# Nanobody substitutions against ClpS

The target was the ATP-dependent Clp protease adapter protein ClpS, from Pseudomonadota.

Target sequence: MANLPNTTRPADHDTALKPEVAKPKLPPMFKVLLLNDDYTPMEFVVECIERFFNKSREQATQIMLKVHTEGVAVCGVYPQDIAETKMNQVLNYAKAQQHPLQCVVEPA

Starting nanobody (both chains numbered sequentially): DVQLVESGGGLVQPGGSLRLSCAASGFSLRDYIVGWFRQAPGKEREFIGAIVWDEGITFYAVSVKGRFTISRDNSKNTLYLQMNSLRPEDTAVYYCAADNFRARWRKGFAYWGQGTLVTVSS

The two are predicted to dock like this:
């Protein structure tokens, strides 16, 4: 009787009633996306993807080519705090090297 | 001076195969991403696939993955597109394009060939 219905409860002594705890859920996941621009060197984009998203050279190059040809590509999917950390790592590294590379986070 | 010239287009039956070539002259492709695009009448140009020349790394559009293969011959400075299991929707003008991998990104590619027509029809 996993009963969502009206369960008659003892009134004043139902302090030990275990609330219906939702089953553990995976945390919300977020995509980290790179966007194409007209100024960032392609090799730099490959380096960023390798460094911050733990991709092989081949995988990173394929993601870069997808950004170049399609305008946007997913570099990884993470819980929100990790996705935002990855985004900021890319943005900070690009800024330090004076590249306008854009990186955003959106719900998966 | 700097040219990309496609060849090998023609009429082919559904299920057939065709190999396109793109010969580069006036420059070496060593520092380039080189790829194929196509444009059907009245439609926008569609990316097919590309290769980073020096590294040999390829990337394909979902629409052609598994049916089309890009390869290169460095001694002939030539890019190839092997098209298998051709379908009527593959009918288009096929273009070769190149963009410098060592340079800045740009929307689109810097150099384009004239195109070669592929017609898939019974």
């Amino acid at each position: 009787m996993a009963n969502l219905p009206n369960t008659t409860r003892p009134a004043d002594h139902d302090t030990a009633l275990k609330p219906e705890v939702a089953k553990p859920k995976l945390p919300p996941m977020f995509k980290v996306l790179l966007l194409n621009d007209d100024y960032t060197p392609m090799e730099f984009v490959v380096e960023c993807i390798e460094r911050f998203f733990n991709k092989s050279r081949e995988q990173a190059t394929q993601i870069m080519l997808k950004v170049h040809t399609e305008g946007v590509a997913v570099c990884g999917v993470y819980p929100q705090d990790i996705a935002e950390t990855k985004m900021n790592q890319v943005l900070n590294y690009a800024k330090a090297q004076q590249h306008p590379l854009q990186c955003v986070v959106e719900p998966a | 001076d700097v040219q990309l010239v496609e060849s090998g287009g023609g009429l082919v039956q559904p299920g057939g195969s065709l190999r396109l070539s793109c010969a580069a002259s006036g420059f070496s492709l060593r520092d380039y991403i080189v790829g194929w695009f196509r444009q059907a009448p009245g439609k926008e140009r569609e990316f097919i696939g590309a290769i980073v020349w020096d590294e040999g790394i390829t990337f394909y559009a979902v629409s052609v993955k598994g049916r089309f293969t890009i390869s290169r011959d460095n001694s002939k400075n030539t890019l190839y597109l092997q098209m298998n299991s051709l379908r009527p929707e593959d009918t288009a003008v096929y273009y070769c394009a190149a963009d410098n991998f060592r340079a800045r990104w740009r929307k689109g590619f810097a150099y384009w060939g004239q195109g070669t027509l592929v017609t898939v029809s019974s």

All structures and binding outcomes here were computed, and none was measured experimentally.

## Step 1: p.Trp105Met

Our model suggested that p.Trp105Met greatly enhanced recognition of the target. In the binder's CDR3 loop, methionine kept tryptophan's packing against target Asn36, Met42, Val45, Met64 and Val67 and its backbone hydrogen bond with Thr40. It gave up target Asp37 and Leu101 but added a hydrogen bond to Asn36. The slimmer, flexible side chain probably fitted this largely hydrophobic pocket more comfortably. The substitution was kept.

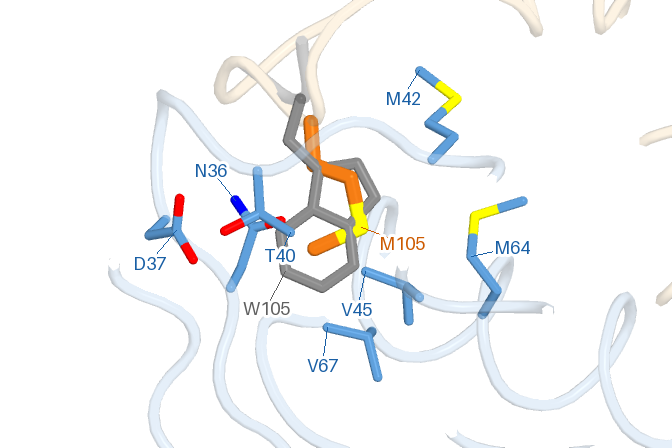
The p.Trp105Met site, with the old side chain gray, the new one orange, and target residues including Asn36, Met42, Val45, Met64 and Val67 blue. Only one of the repeated predictions is pictured each time, with dashes for its possible hydrogen bonds; a bond that most other predictions lack is treated as absent in the text.

## Step 2: p.Ala103Val

In the p.Ala103Val variant, predicted recognition was much poorer. The backbone hydrogen bond to target Met42 survived, but binder Phe101 lost target Thr61 and binder Met105 lost target Met64. A branched side chain may have crowded the loop and unseated its neighbors. Alanine stayed.

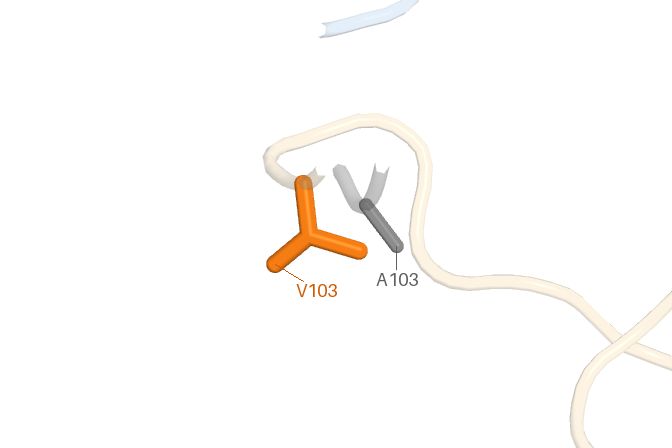
Close-up of p.Ala103Val in the binder.

## Step 3: p.Phe101Leu/p.Arg106Asn

Evaluated p.Phe101Leu/p.Arg106Asn. This binder was predicted to bind more weakly than the best design so far and was dropped. Leu101 exchanged the ring's packing on target Met42, Thr61 and Met64 for a backbone bond with Glu43. Binder Asn106 engaged target Asp38 and His68, which arginine had only grazed. Lost hydrophobic contact was a plausible cost, though the substitutions were not separated.

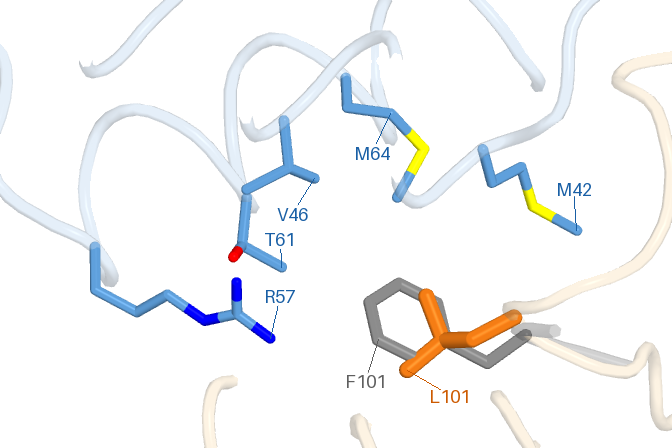
The p.Phe101Leu site with target Met42, Val46, Arg57, Thr61 and Met64.

## Step 4: p.Ile57Leu/p.Met105Val

In silico, p.Ile57Leu/p.Met105Val sharply lowered predicted affinity. Val105 lost methionine's pocket contacts, presumably being too short to reach them. In CDR2, Leu57 merely brushed target Glu58, whereas isoleucine had rested against Glu58 and Thr61. The binder also shifted on the target, and neither substitution was kept.

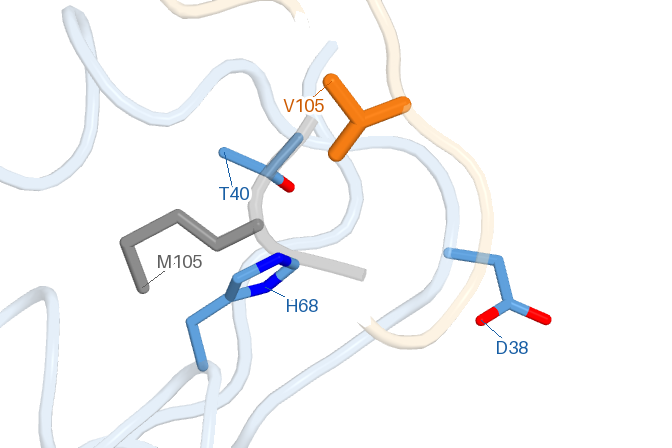
The p.Met105Val site with target Asp38, Thr40 and His68, the old binder overlaid on the new pose.

## Step 5: p.Phe109Leu

The p.Phe109Leu variant showed poorer predicted binding. Phenylalanine had lain against target His68 and Thr69, while leucine found no lasting contact, suggesting that the ring's reach mattered. Binder Phe47 also lost target Thr69, and binder Thr58 lost its hydrogen bond to target Gln62. Phe109 was retained.

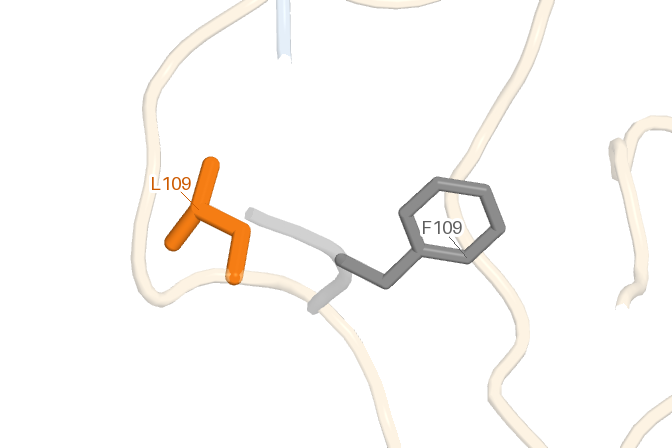
The p.Phe109Leu site, with the old binder overlaid on the new pose.

## Step 6: p.Asn100Asp/p.Ala103Gly

Our model suggested that p.Asn100Asp/p.Ala103Gly greatly enhanced recognition, and both were carried forward. Their own contacts did not explain this: position 100 still skimmed target Met42, and position 103 kept its backbone bond there. Nearby, binder Arg104 and Met105 gained packing on target Thr40, and Met105 traded packing on target Asn36 for a hydrogen bond to His68. Glycine may have let the loop settle, but Asp100 could also have contributed.

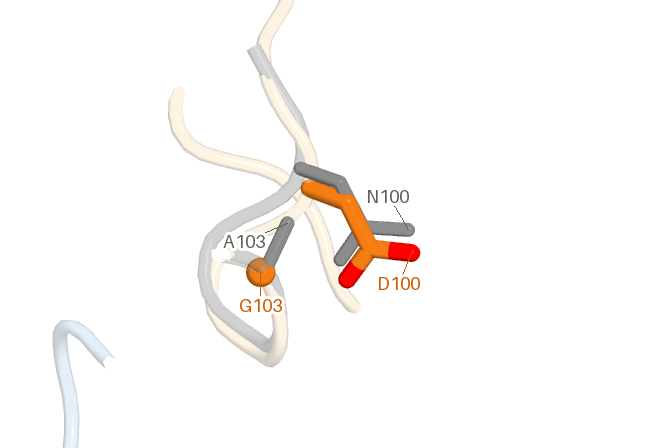
Close-up of p.Asn100Asp/p.Ala103Gly in the binder.

## Step 7: p.Arg104Gly/p.Lys107Pro

In the p.Arg104Gly/p.Lys107Pro variant, modelled recognition was poorer. Gly104 lacked arginine's hydrogen bond to the target Tyr39 backbone and its packing on Tyr39 and Thr40. Pro107, like lysine, made only glancing contact. Binder Met105 lost its bonds to target Asn36 and Thr40 while gaining one to Asp37, suggesting a rearranged loop. The pair was set aside.

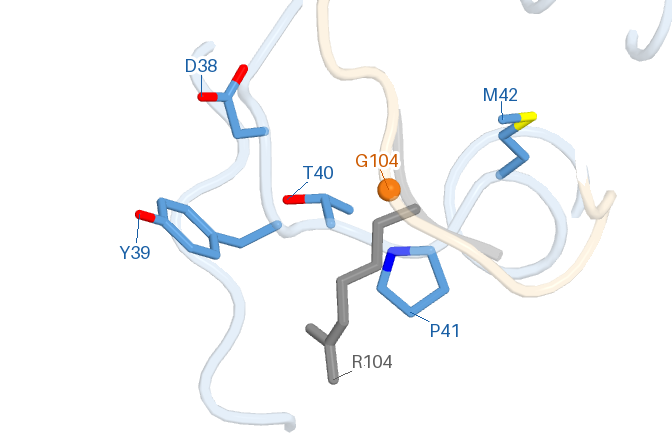
The p.Arg104Gly site with target Asp38 through Met42.

## Step 8: p.Asp99Val

Evaluated p.Asp99Val. This binder was predicted to bind about as strongly as the best design so far. Aspartate's hydrogen bond to target His68 gave way to valine's hydrophobic contact with target Met42, apparently an even trade. Asp99 remained.

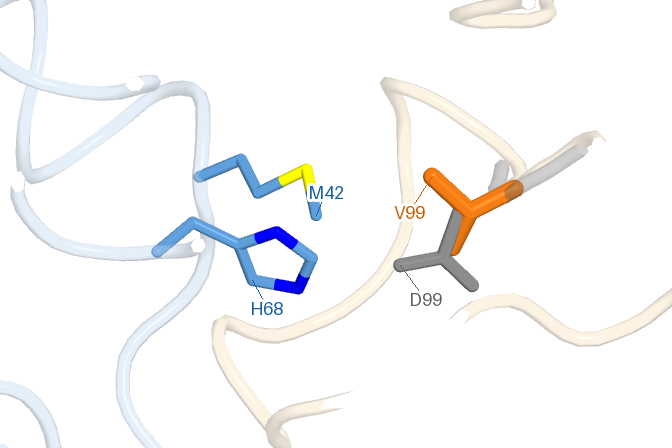
The p.Asp99Val site with target Met42 and His68.

## Step 9: p.Glu55Tyr/p.Arg106His

In silico, p.Glu55Tyr/p.Arg106His lowered expected affinity. Glu55 had formed a salt bridge with target Arg57, whereas uncharged tyrosine found no stable partner. Binder His106 replaced arginine's packing on target Asp38 with a backbone hydrogen bond to His68. Each substitution removed a charge complementary to the target, so either could have been responsible. Neither was kept.

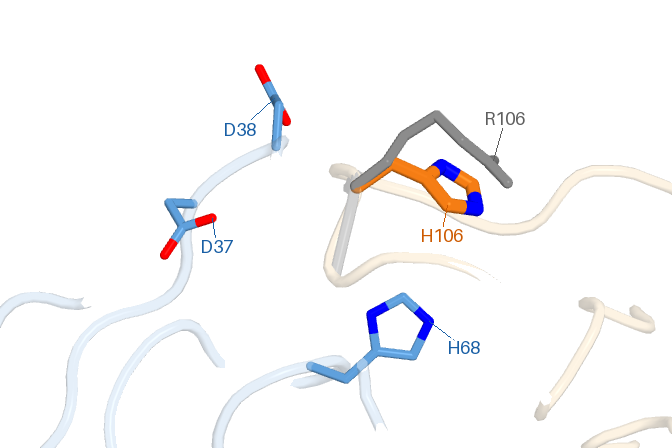
The p.Arg106His site with target Asp37, Asp38 and His68.

## Step 10: p.Asp99Val/p.Lys107Pro

The p.Asp99Val/p.Lys107Pro variant showed better predicted binding and became the best design so far. Val99 again swapped the bond to target His68 for packing on Met42, and binder Phe101 gained target Val46. Pro107 hardly engaged the target, much like lysine. Since valine alone had been neutral, proline made the difference in this background, perhaps by stiffening CDR3. That also cast suspicion on Gly104 in step 7.

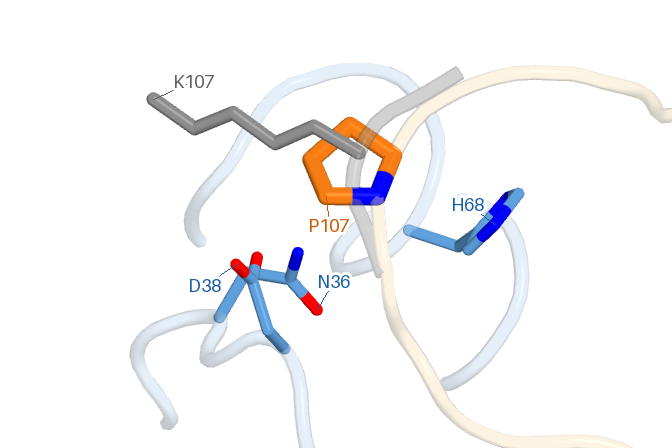
The p.Lys107Pro site with target Asn36, Asp38 and His68.

## Step 11: p.Val99Ile/p.Arg106His

Our model suggested that p.Val99Ile/p.Arg106His severely hindered recognition. The larger Ile99 reached target Leu65 and His68 as well as Met42, while binder His106 lost the backbone bond to target His68. The pose moved, and binder Ile33 left target Met42 and Leu65. Extra bulk may have displaced existing packing, although its effect was not isolated. The pair was dropped.

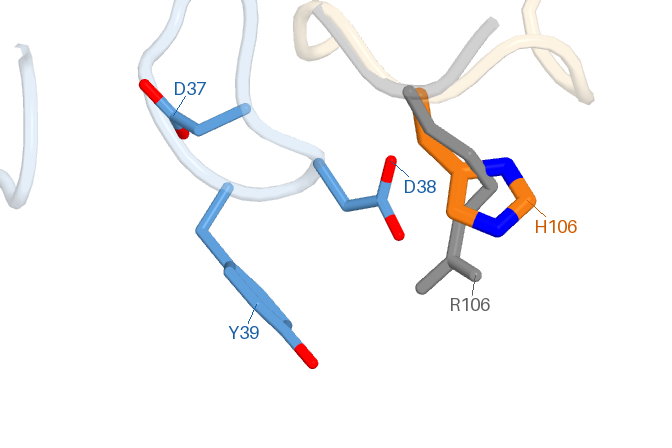
The p.Arg106His site with target Asp37, Asp38 and Tyr39.

## Step 12: p.Phe59Glu/p.Met105Pro

In the p.Phe59Glu/p.Met105Pro variant, predicted recognition was far poorer. Glu59 gained a salt bridge with target Lys66 but lost the ring's contact with Leu65. Binder Pro105 lay against target Tyr39, Thr40 and Pro41, abandoning the pocket and methionine's backbone bonds. Proline's short ring and missing amide hydrogen probably suited this site poorly. Both were discarded.

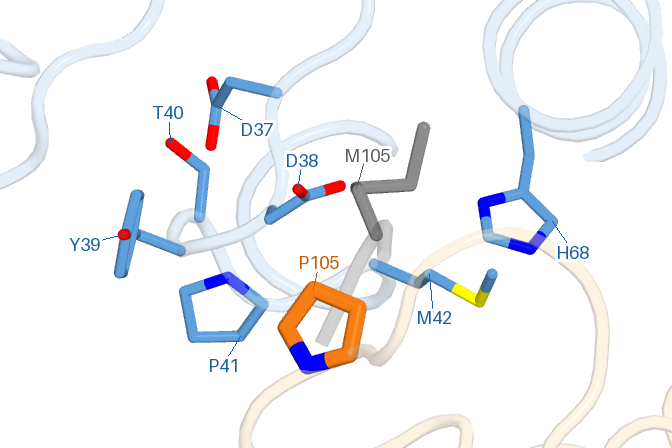
The p.Met105Pro site with target Asp37 through Met42 and His68.

## Step 13: p.Phe101Gln/p.Arg104Gln

Evaluated p.Phe101Gln/p.Arg104Gln. Its predicted binding roughly matched the best design so far, which stayed unchanged. Gln104 preserved arginine's hydrogen bond and packing with target Tyr39, though not Thr40, so the charge seemed dispensable. Binder Gln101 gave up the ring's packing on target Met42, Val46 and Met64. The contacts did not explain why that loss was tolerated.

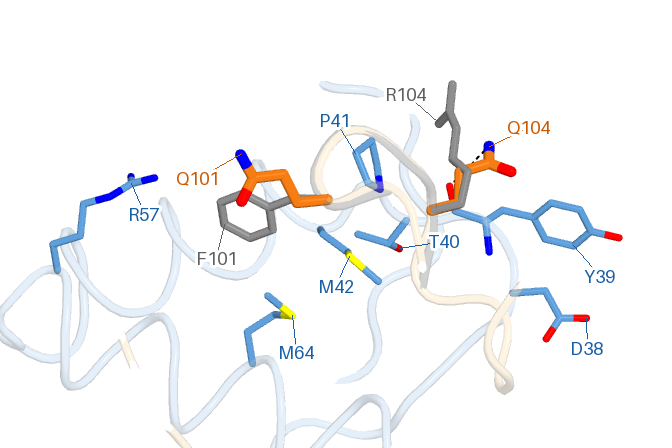
The p.Phe101Gln/p.Arg104Gln sites with target residues including Tyr39, Thr40, Met42 and Met64.

## Step 14: p.Ile57Asn/p.Pro107Thr

In silico, p.Ile57Asn/p.Pro107Thr greatly lowered expected affinity. Polar Asn57 kept target Glu58 but lost Arg57 and Thr61, while binder Thr58 lost its bond to target Gln62 and binder Phe59 left target Leu65. Thr107 made the same faint contacts as proline. Looser CDR2 packing, a more flexible CDR3, or both could have been the cause. Neither substitution was kept.

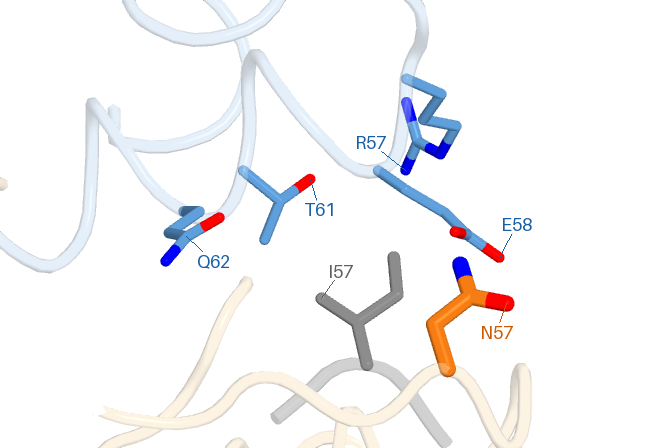
The p.Ile57Asn site with target Arg57, Glu58, Thr61 and Gln62.

## Step 15: p.Pro107Ala

The p.Pro107Ala variant showed much poorer predicted binding. Neither residue made substantial contact, yet with alanine, binder Arg104 lost target Thr40 and binder Arg106 lost its backbone bond with target Asp38. This supported the idea that proline held its neighbors in position. Pro107 stayed.

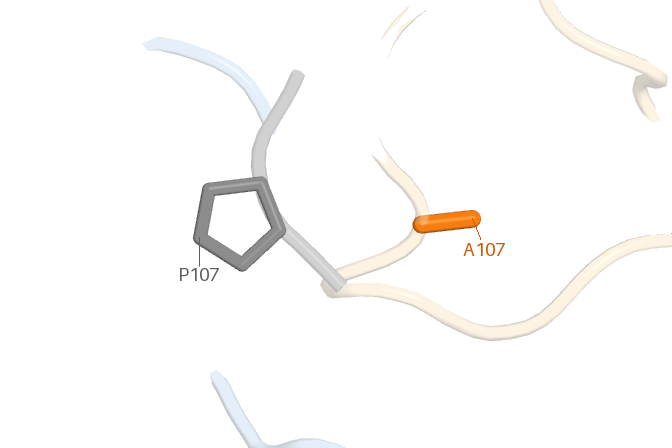
The p.Pro107Ala site, with the old binder overlaid on the new pose.

## Step 16: p.Arg106Asn

Our model suggested that p.Arg106Asn strongly hindered recognition. Asparagine kept the hydrogen bond to target His68 but lost both packing and backbone pairing with Asp38. Binder Arg104 also lost target Thr40. Arginine's length and positive charge probably suited this acidic target loop better, and it was retained.

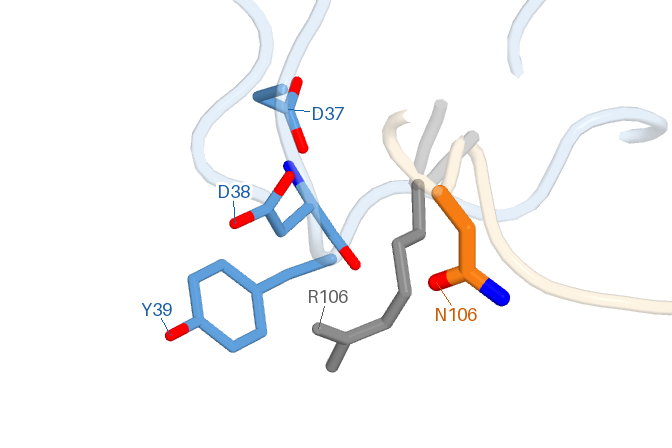
The p.Arg106Asn site with target Asp37, Asp38 and Tyr39.

## Final design

The best design overall came from step 10 and carried p.Asp99Val/p.Asn100Asp/p.Ala103Gly/p.Trp105Met/p.Lys107Pro. It was predicted to bind far better than the starting nanobody, with a confidently modelled interface.

Final sequence: DVQLVESGGGLVQPGGSLRLSCAASGFSLRDYIVGWFRQAPGKEREFIGAIVWDEGITFYAVSVKGRFTISRDNSKNTLYLQMNSLRPEDTAVYYCAAVDFRGRMRPGFAYWGQGTLVTVSS

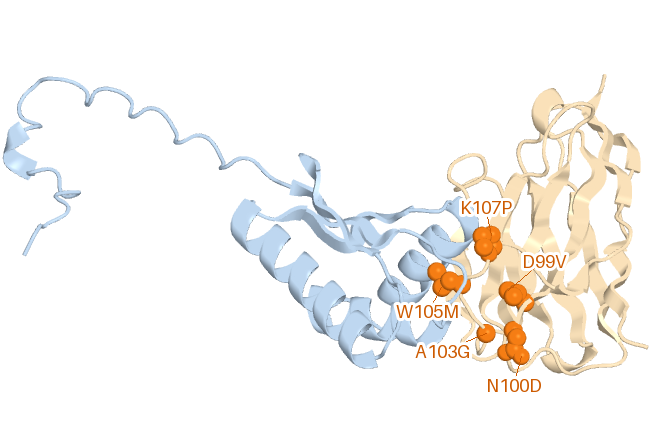
The final complex, with the target pale blue, the binder pale orange and the substituted side chains as orange spheres.

## What ClpS wants from a binder

The predictions favored a long, flexible hydrophobic anchor, methionine, at binder position 105. It reached target Met42, Val45, Met64 and Val67 while making backbone hydrogen bonds with Asn36 and Thr40. Around it, loop shape appeared important: the favored binder had tiny Gly103, introduced together with Asp100, and rigid Pro107. Arg106 suited target Asp38, while binder position 104 accepted arginine or glutamine against target Tyr39.

Supporting contacts came from aromatic Phe109 on target His68 and compact Val99 on target Met42. In CDR2, the favored design retained acidic Glu55 opposite target Arg57, with hydrophobic Ile57 and Phe59 along the target helix, although these positions were only tested in paired substitutions.

The predictions argued against tryptophan at binder position 105, valine at 103, leucine at 109, and replacing Arg106 or Pro107. Variants that put valine or proline at 105 also fared much worse, even when new contacts formed elsewhere.